Researcher: The target is methylglyoxal synthase, with this sequence: MRIALIAHDETKPDLVEFARERRDLLKRVDLVATGSTGDRVAEATGLAVERVNSGPDGGDLMIGAAVADGTCDAVVFLRDPKTAQPHEPDITALSRICDVRNVPLATNRATADLVATGIAARADGDGNERHEHREDPGGGSDR

The starting design is a 64-residue minibinder: SELERRDRILKEMGMPERLREAFRKIYRMMYENGSSEEALEELFQFAMSQFKIYKEHKEKESNQ

Co-folded model of the target and the binder:
Amino acid sequence: MRIALIAHDETKPDLVEFARERRDLLKRVDLVATGSTGDRVAEATGLAVERVNSGPDGGDLMIGAAVADGTCDAVVFLRDPKTAQPHEPDITALSRICDVRNVPLATNRATADLVATGIAARADGDGNERHEHREDPGGGSDR
Amino acid sequence: SELERRDRILKEMGMPERLREAFRKIYRMMYENGSSEEALEELFQFAMSQFKIYKEHKEKESNQ
């Protein structure tokens, strides 16, 4: 399971705090981030984070490509709700890409907490979360 | 193909190969999943917007 992490400059501290508070969940999954966001998260948490280009270097387009390839299982894209930059094309496009791929997109902290909890439970496959109505049958499929 | 035409436009604008690869991957996925021409045009506008930001950042960062 792989989670993409994106934050604009004003929300990078919120993303870092999310990663710190949910470190136990996030250590069970693969992480990919835009460059400076990835640096901040890795420094604050010690988590292994793969980097793509920074946001100004086309990192959002690269995250979109990861979702399109099926190599990204959720996206956390924290935005500044009060002073949003003119990035309407990026949130519109990323939202559509995620919808086409049926990939969860979290744009605020509360949603990110729910998504991370669900993704980590699937990645772990242990404990009660591995029984998300998946039996250990010889003929069942894992979704 | 329409993908090839749009990709050629981005190349002529000077978009780096790595960003064009990302665009092509997304475009193919959306096209193969039956996305409308309107949705594909939205993607193309997103790619152009990302490239505009990229150019502005590189010029500011390097003063070149």

How does it sit on the target?

Modeller: Every structure and outcome here is computed, and none is confirmed by experiment. The binder uses its second and third helices. Helix 2 lies along the target from G58 to D69 and reaches I97, V100 and R101. Helix 3 runs from target R96, past L61, to the loop holding target P56 and D57. The middle is largely hydrophobic, with salt bridges around it.

Researcher: Take that as the reference, replaced whenever a design does better. Is A39T an improvement?

Modeller: No, it's predicted to be on par. Binder A39, in helix 3, rests against target R96, which threonine only grazes. Binder I26 and M30 pick up hydrophobic contacts while I26 leaves target A68, with no apparent net benefit. Alanine stays.

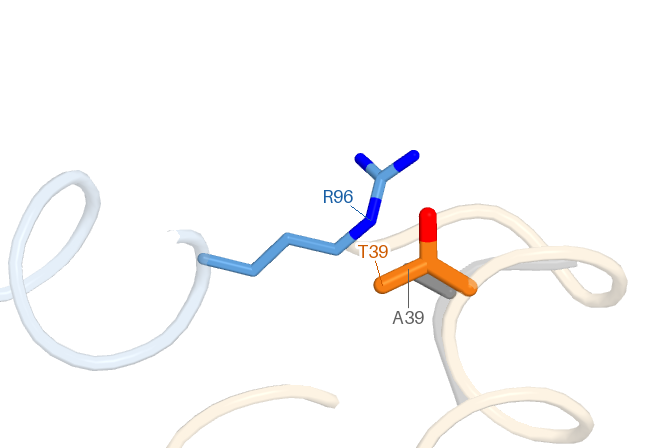
A39T beside target R96, with the old side chain in gray, the new one in orange and the target in blue. In every panel, a dashed line is a polar contact in that particular model; the text goes by what most predictions agree on, which may be fewer bonds.

Researcher: Does Y54R make it bind better?

Modeller: No, predicted binding stays about the same. Binder Y54, in helix 3, lies against D57 in the target loop, and arginine forms a salt bridge there instead. The charge pair may only repay the lost ring contact, and the reference keeps tyrosine.

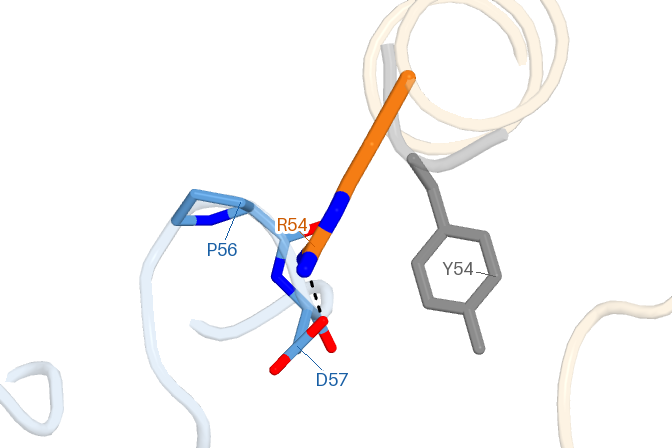
Y54R near target P56 and D57, with the old binder laid onto the new pose.

Researcher: If we swap in R18D, does the binder hold on any differently?

Modeller: Yes, it's predicted to hold on better. Binder R18, in helix 2, touches target M62. Aspartate keeps that contact and adds a hydrogen bond to target N53. A short carboxylate is a good acceptor for an asparagine amide, which plausibly explains the gain. This design becomes the reference.

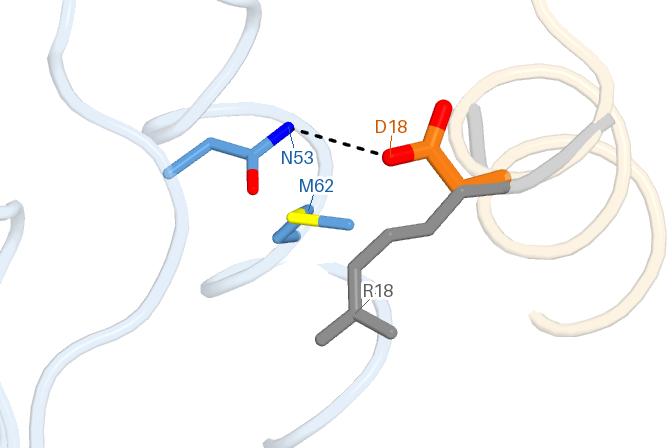
R18D with target N53 and M62.

Researcher: What would you expect from L43I?

Modeller: Expect stronger binding, probably. Binder L43, in helix 3, has no consistent contact with the target, whereas isoleucine meets target I97. Binder I26 also trades target A68 for L61, and binder M30 gains target I97 and V100. Those same shifts bring no benefit with A39T, so the isoleucine's own hydrophobic contact is the likelier cause. L43I is carried forward.

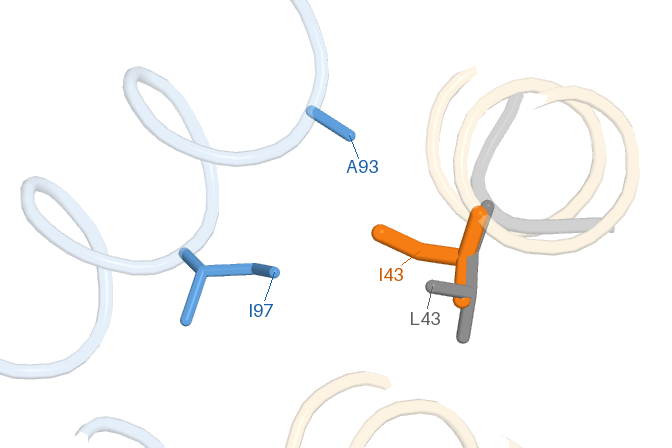
L43I with target A93 and I97.

Researcher: Is S49D an improvement over that reference?

Modeller: No, the prediction puts it level. Binder S49, in helix 3, touches target P89, and aspartate makes no lasting contact. Binder E61 also comes near the like-charged target D57. Neither change seems to matter much, and serine stays.

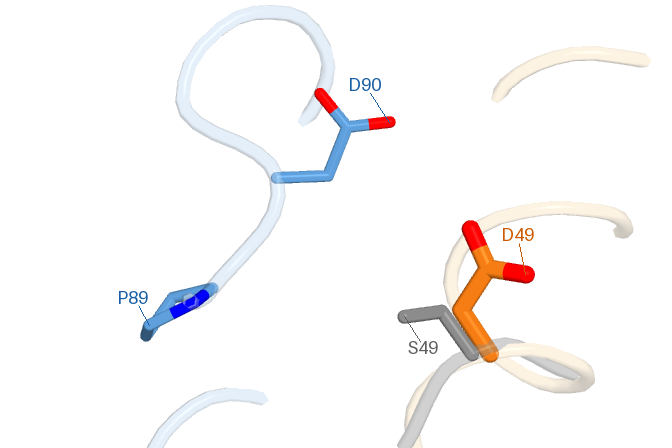
S49D near target P89 and D90.

Researcher: Does F23L make the binder bind better?

Modeller: No, modelled binding is about the same. Binder F23, in helix 2, only brushes target L61, and so does leucine. Either hydrophobic side chain appears to fit, so the reference is unchanged.

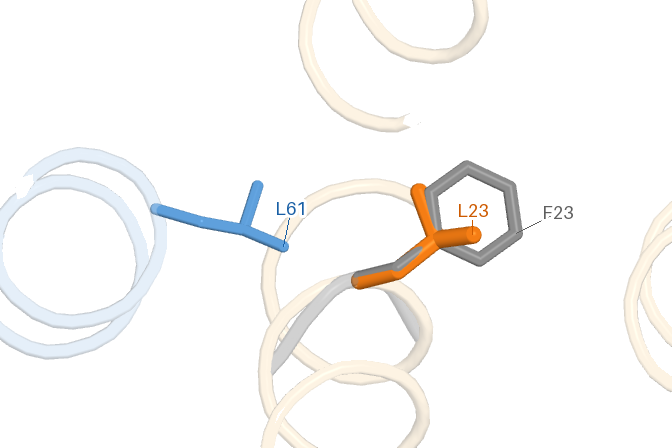
F23L beside target L61.

Researcher: With M30L swapped in, is the hold any different?

Modeller: Not really; it's predicted to be as before. Binder M30, in helix 2, lies across target R96, I97 and V100. The shorter leucine loses I97, and binder I26 loses target L61. Meanwhile binder M29 reaches target I97 and binder I43 reaches target A93, which may compensate. Methionine stays.

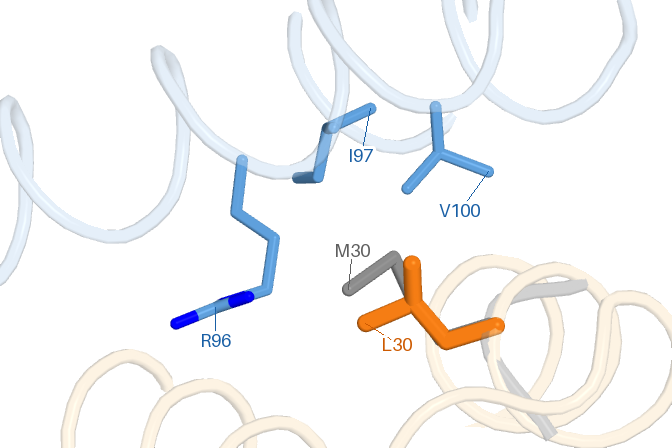
M30L with target R96, I97 and V100.

Researcher: What should we expect if Q50F is applied?

Modeller: Expect much weaker binding. Binder Q50, in helix 3, sits against target L61 and hydrogen bonds to the backbone of target D60 and L61. Phenylalanine cannot make those bonds and lies against target D57 and G58 instead. The backbone probably loses a polar partner that ring contact cannot replace, so Q50 stays.

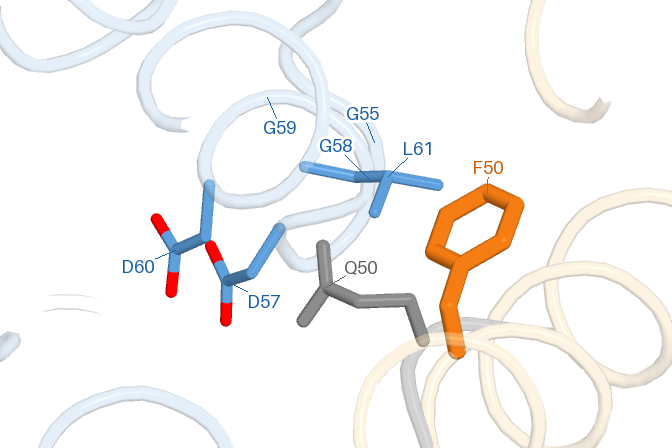
Q50F with target G55 and the stretch from D57 to L61.

Researcher: Is F23I an improvement on the reference?

Modeller: No, it's a large predicted step backward. Isoleucine presses against target L61, which binder F23 only skims, and binder Q50 loses its hydrogen bond to that residue's backbone. Since leucine is tolerated, losing the ring is unlikely to be the problem. Branching next to the backbone may disturb the fit around target L61. The mutation is dropped.

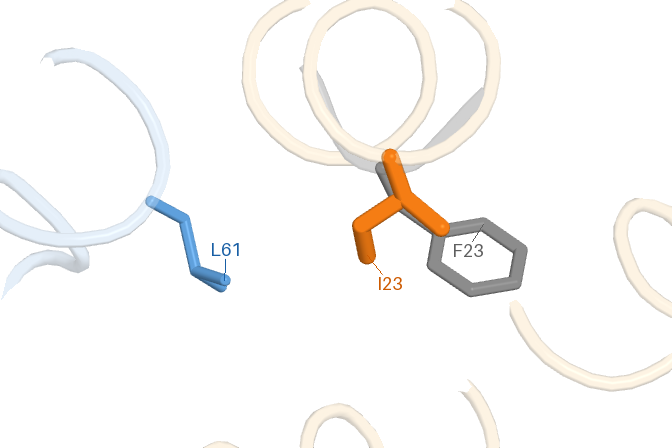
F23I beside target L61.

Researcher: Does M30Y give better binding?

Modeller: No, it's predicted to bind far worse. Tyrosine touches target R96, I97 and V100, just as methionine does, but binder I26 loses target L61 and binder A39 loses target R96. The contacts alone don't explain so large a drop. A rigid ring with a hydroxyl may fit poorly where methionine and leucine both settle. M30 stays.

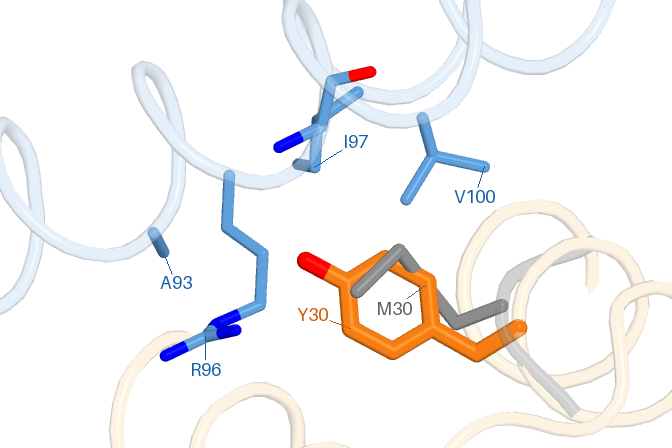
M30Y with target A93, R96, I97 and V100.

Researcher: If we swap in I26Y, does the hold change?

Modeller: Yes, it loses much of its predicted hold. Binder I26, in helix 2, nestles among target L61, G64, A65 and I97. Tyrosine keeps G64 and I97 and reaches target A93, hydrogen bonding to its backbone, but gives up L61 and A65. Despite some gains elsewhere, binder I43 also loses target I97. The long ring probably crowds this central patch, and the reference keeps isoleucine.

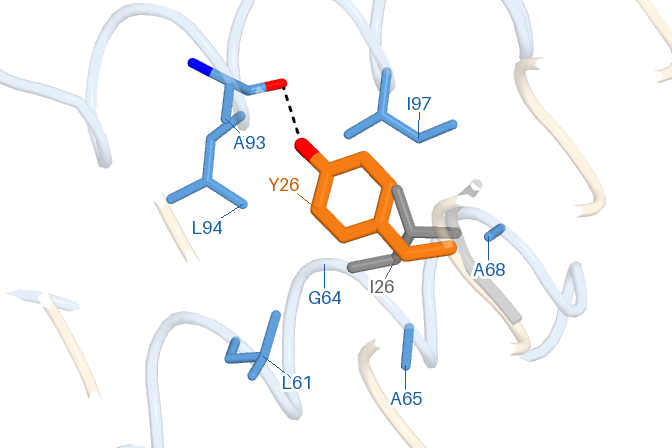
I26Y among target L61, G64, A65, A93 and I97.

Researcher: What would you expect of F46I?

Modeller: Expect weaker binding, most likely. Binder F46, in helix 3, spans target D60, L61, D90 and A93, while isoleucine reaches only P89 and A93. Nearby contacts reshuffle too, with binder M30 and I43 both losing target I97. The broad ring seems to bridge the target's helices in a way the smaller side chain cannot, so it stays.

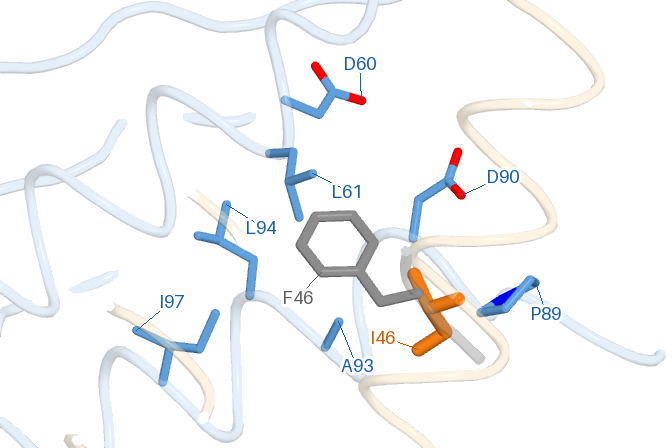
F46I among target D60, L61, P89, D90 and A93.

Researcher: Is A39S an improvement?

Modeller: No, it's computed to be on par. Serine leans on target R96 as binder A39 does. Together with threonine, this suggests that a small polar side chain is tolerated but adds nothing. The reference stands.

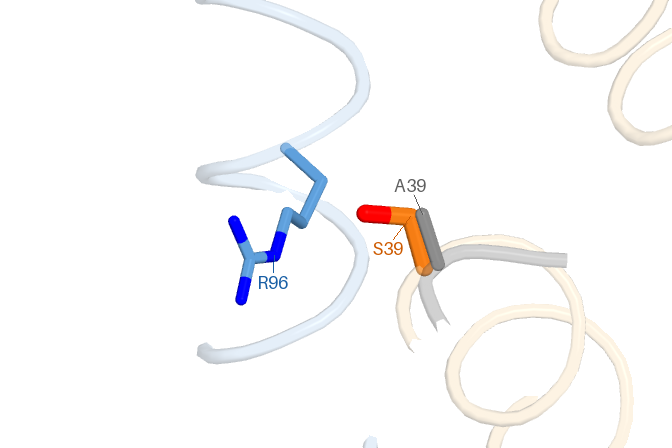
A39S beside target R96.

Researcher: Does I53F make it bind the target better?

Modeller: No, predicted binding is worse. Binder I53, in helix 3, rests on P56 in the target loop. Phenylalanine meets target H87 instead, while binder F46 gains target L94. Those contacts apparently don't make up for the aliphatic fit against the proline ring, so isoleucine stays.

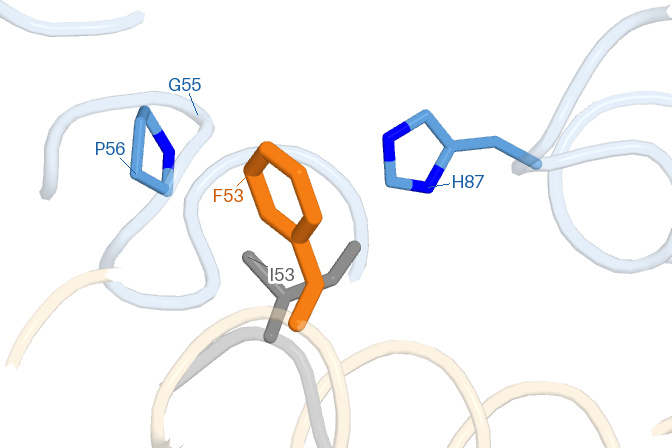
I53F with target G55, P56 and H87.

Researcher: Does swapping in Q50Y change how the binder holds on?

Modeller: Yes, its modelled hold is far weaker. Tyrosine lies against target G58, without glutamine's hydrogen bonds to the backbone of target D60 and L61. Further along, binder Y54, H57 and K58 lose their contacts with target P56 and D57, including the salt bridge. As with phenylalanine, a ring seems unable to stand in for the amide, even with a hydroxyl. Q50 stays.

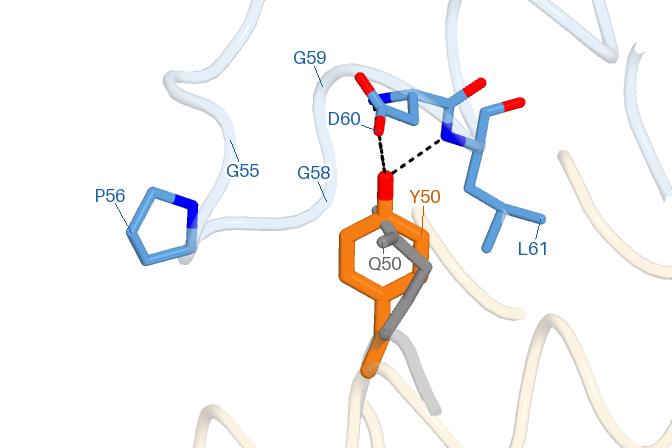
Q50Y with target G55, P56 and the stretch from G58 to L61.

Researcher: What would you expect with F51L?

Modeller: Expect stronger binding, probably. Neither phenylalanine nor leucine at this helix 3 position makes sustained contact with the target, though binder I43 gains target A93. Direct contacts don't explain the result; the smaller side chain may let the binder's helices settle differently. F51L joins R18D and L43I in the reference.

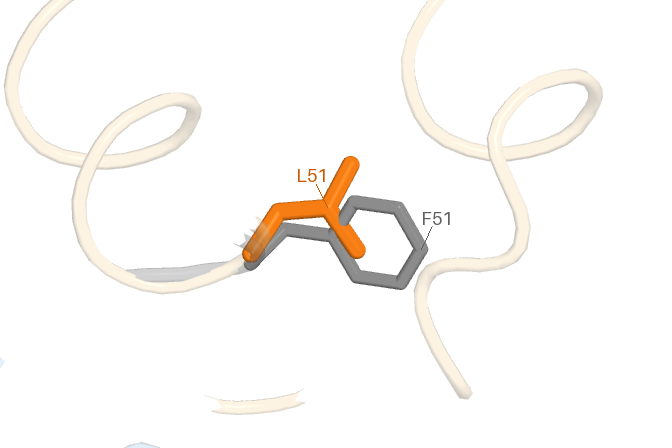
F51L, with no target residue close enough to be drawn.

Researcher: Is Y54K an improvement over the new reference?

Modeller: No, it's a predicted step backward. Lysine replaces tyrosine's contact with target D57 by a salt bridge. New contacts form at target G58 and L61, but binder Q50 loses its hydrogen bond to the L61 backbone, and binder E42 and I43 lose target T92 and A93. Arginine makes a similar bridge at no predicted cost on the starting design, so these indirect losses are a likelier cause than the charge. Tyrosine stays.

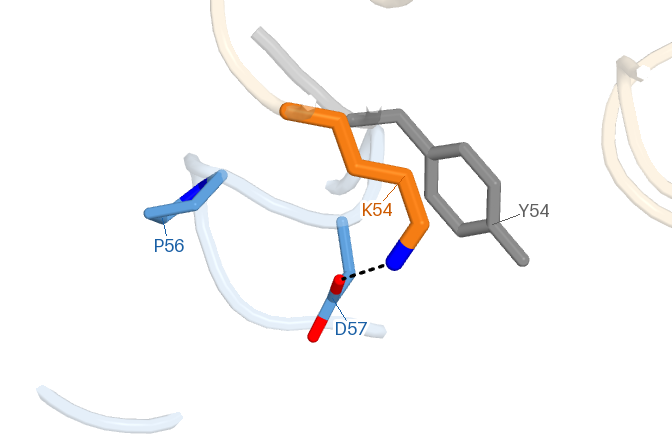
Y54K near target P56 and D57.

Researcher: Does Q45S improve binding?

Modeller: No, computed binding stays about the same. Binder Q45, in helix 3, only grazes target P89, as does serine. The position seems peripheral, and the mutation isn't kept.

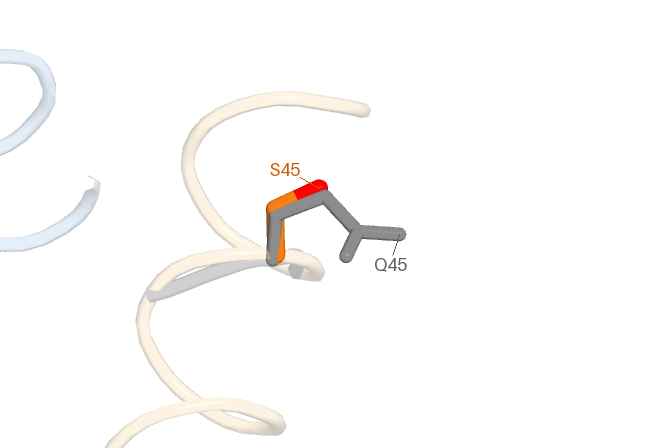
Q45S, with no target residue near enough to be shown.

Researcher: If we put I26Y into this reference, which now has F51L, does it hold on any differently?

Modeller: Yes, the predicted hold is again far weaker. This time tyrosine keeps isoleucine's contacts with target L61, G64, A65 and I97 and adds the hydrogen bond to the A93 backbone. Some neighbours gain contacts, but binder I43 loses target A93 and I97, and binder K25 loses target A65. In both designs, the ring appears to displace binder I43 from the target. I26 stays.

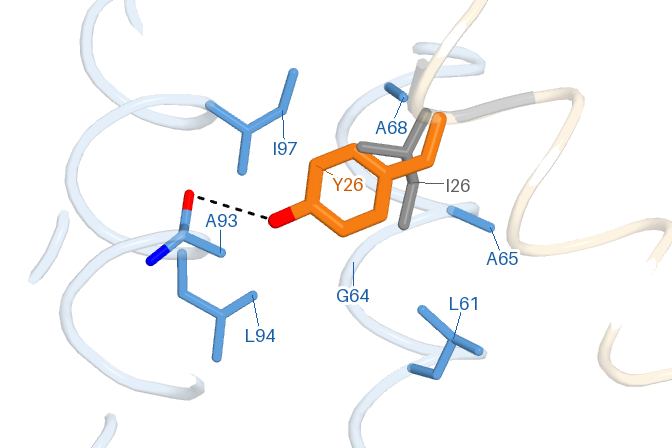
I26Y among target L61, G64, A65, A68, A93, L94 and I97.

Researcher: Which design comes out best overall?

Modeller: The one carrying R18D, L43I and F51L. It is predicted to bind far better than the start, and its interface is modelled with confidence. Its sequence is: SELERRDRILKEMGMPEDLREAFRKIYRMMYENGSSEEALEEIFQFAMSQLKIYKEHKEKESNQ

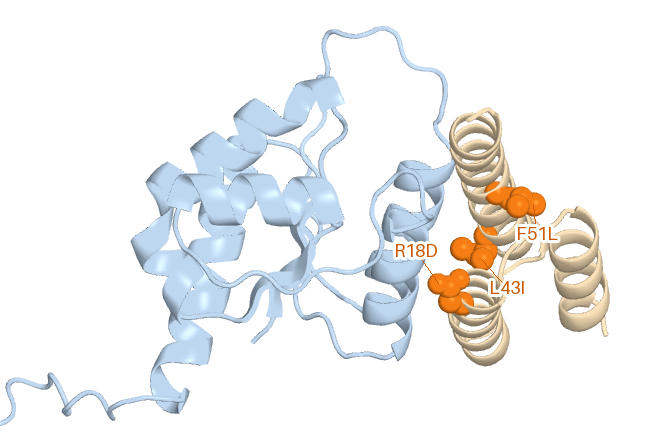
The whole final complex, with the target in pale blue, the binder in pale orange and the side chains that differ from the start as orange spheres.

Researcher: So what does this target want from a binder?

Modeller: The predictions favor a closely fitted hydrophobic centre over target L61, A93, I97 and V100. On the binder, that means isoleucine at 26 and 43, methionine or leucine at 30, and phenylalanine at 46, with isoleucine at 53 against target P56. Away from direct contact, leucine is preferred to phenylalanine at binder 51.

They also favor well-placed hydrogen bonds, from binder Q50 to the target backbone at L61 and from binder D18 to target N53. Binder K25, E42 and K58 form salt bridges with target D69, R96 and D57, though no mutation tests them directly. Binder positions 39, 45 and 49 tolerate the small or polar replacements tried.

On the binder, the predictions argue against tyrosine at 26 or 30, rings at 50 or 53, and isoleucine at 23 or 46. Trading Y54 for a positive charge brings no predicted gain either. A new hydrogen bond or salt bridge seems worth having only if the surrounding fit survives it.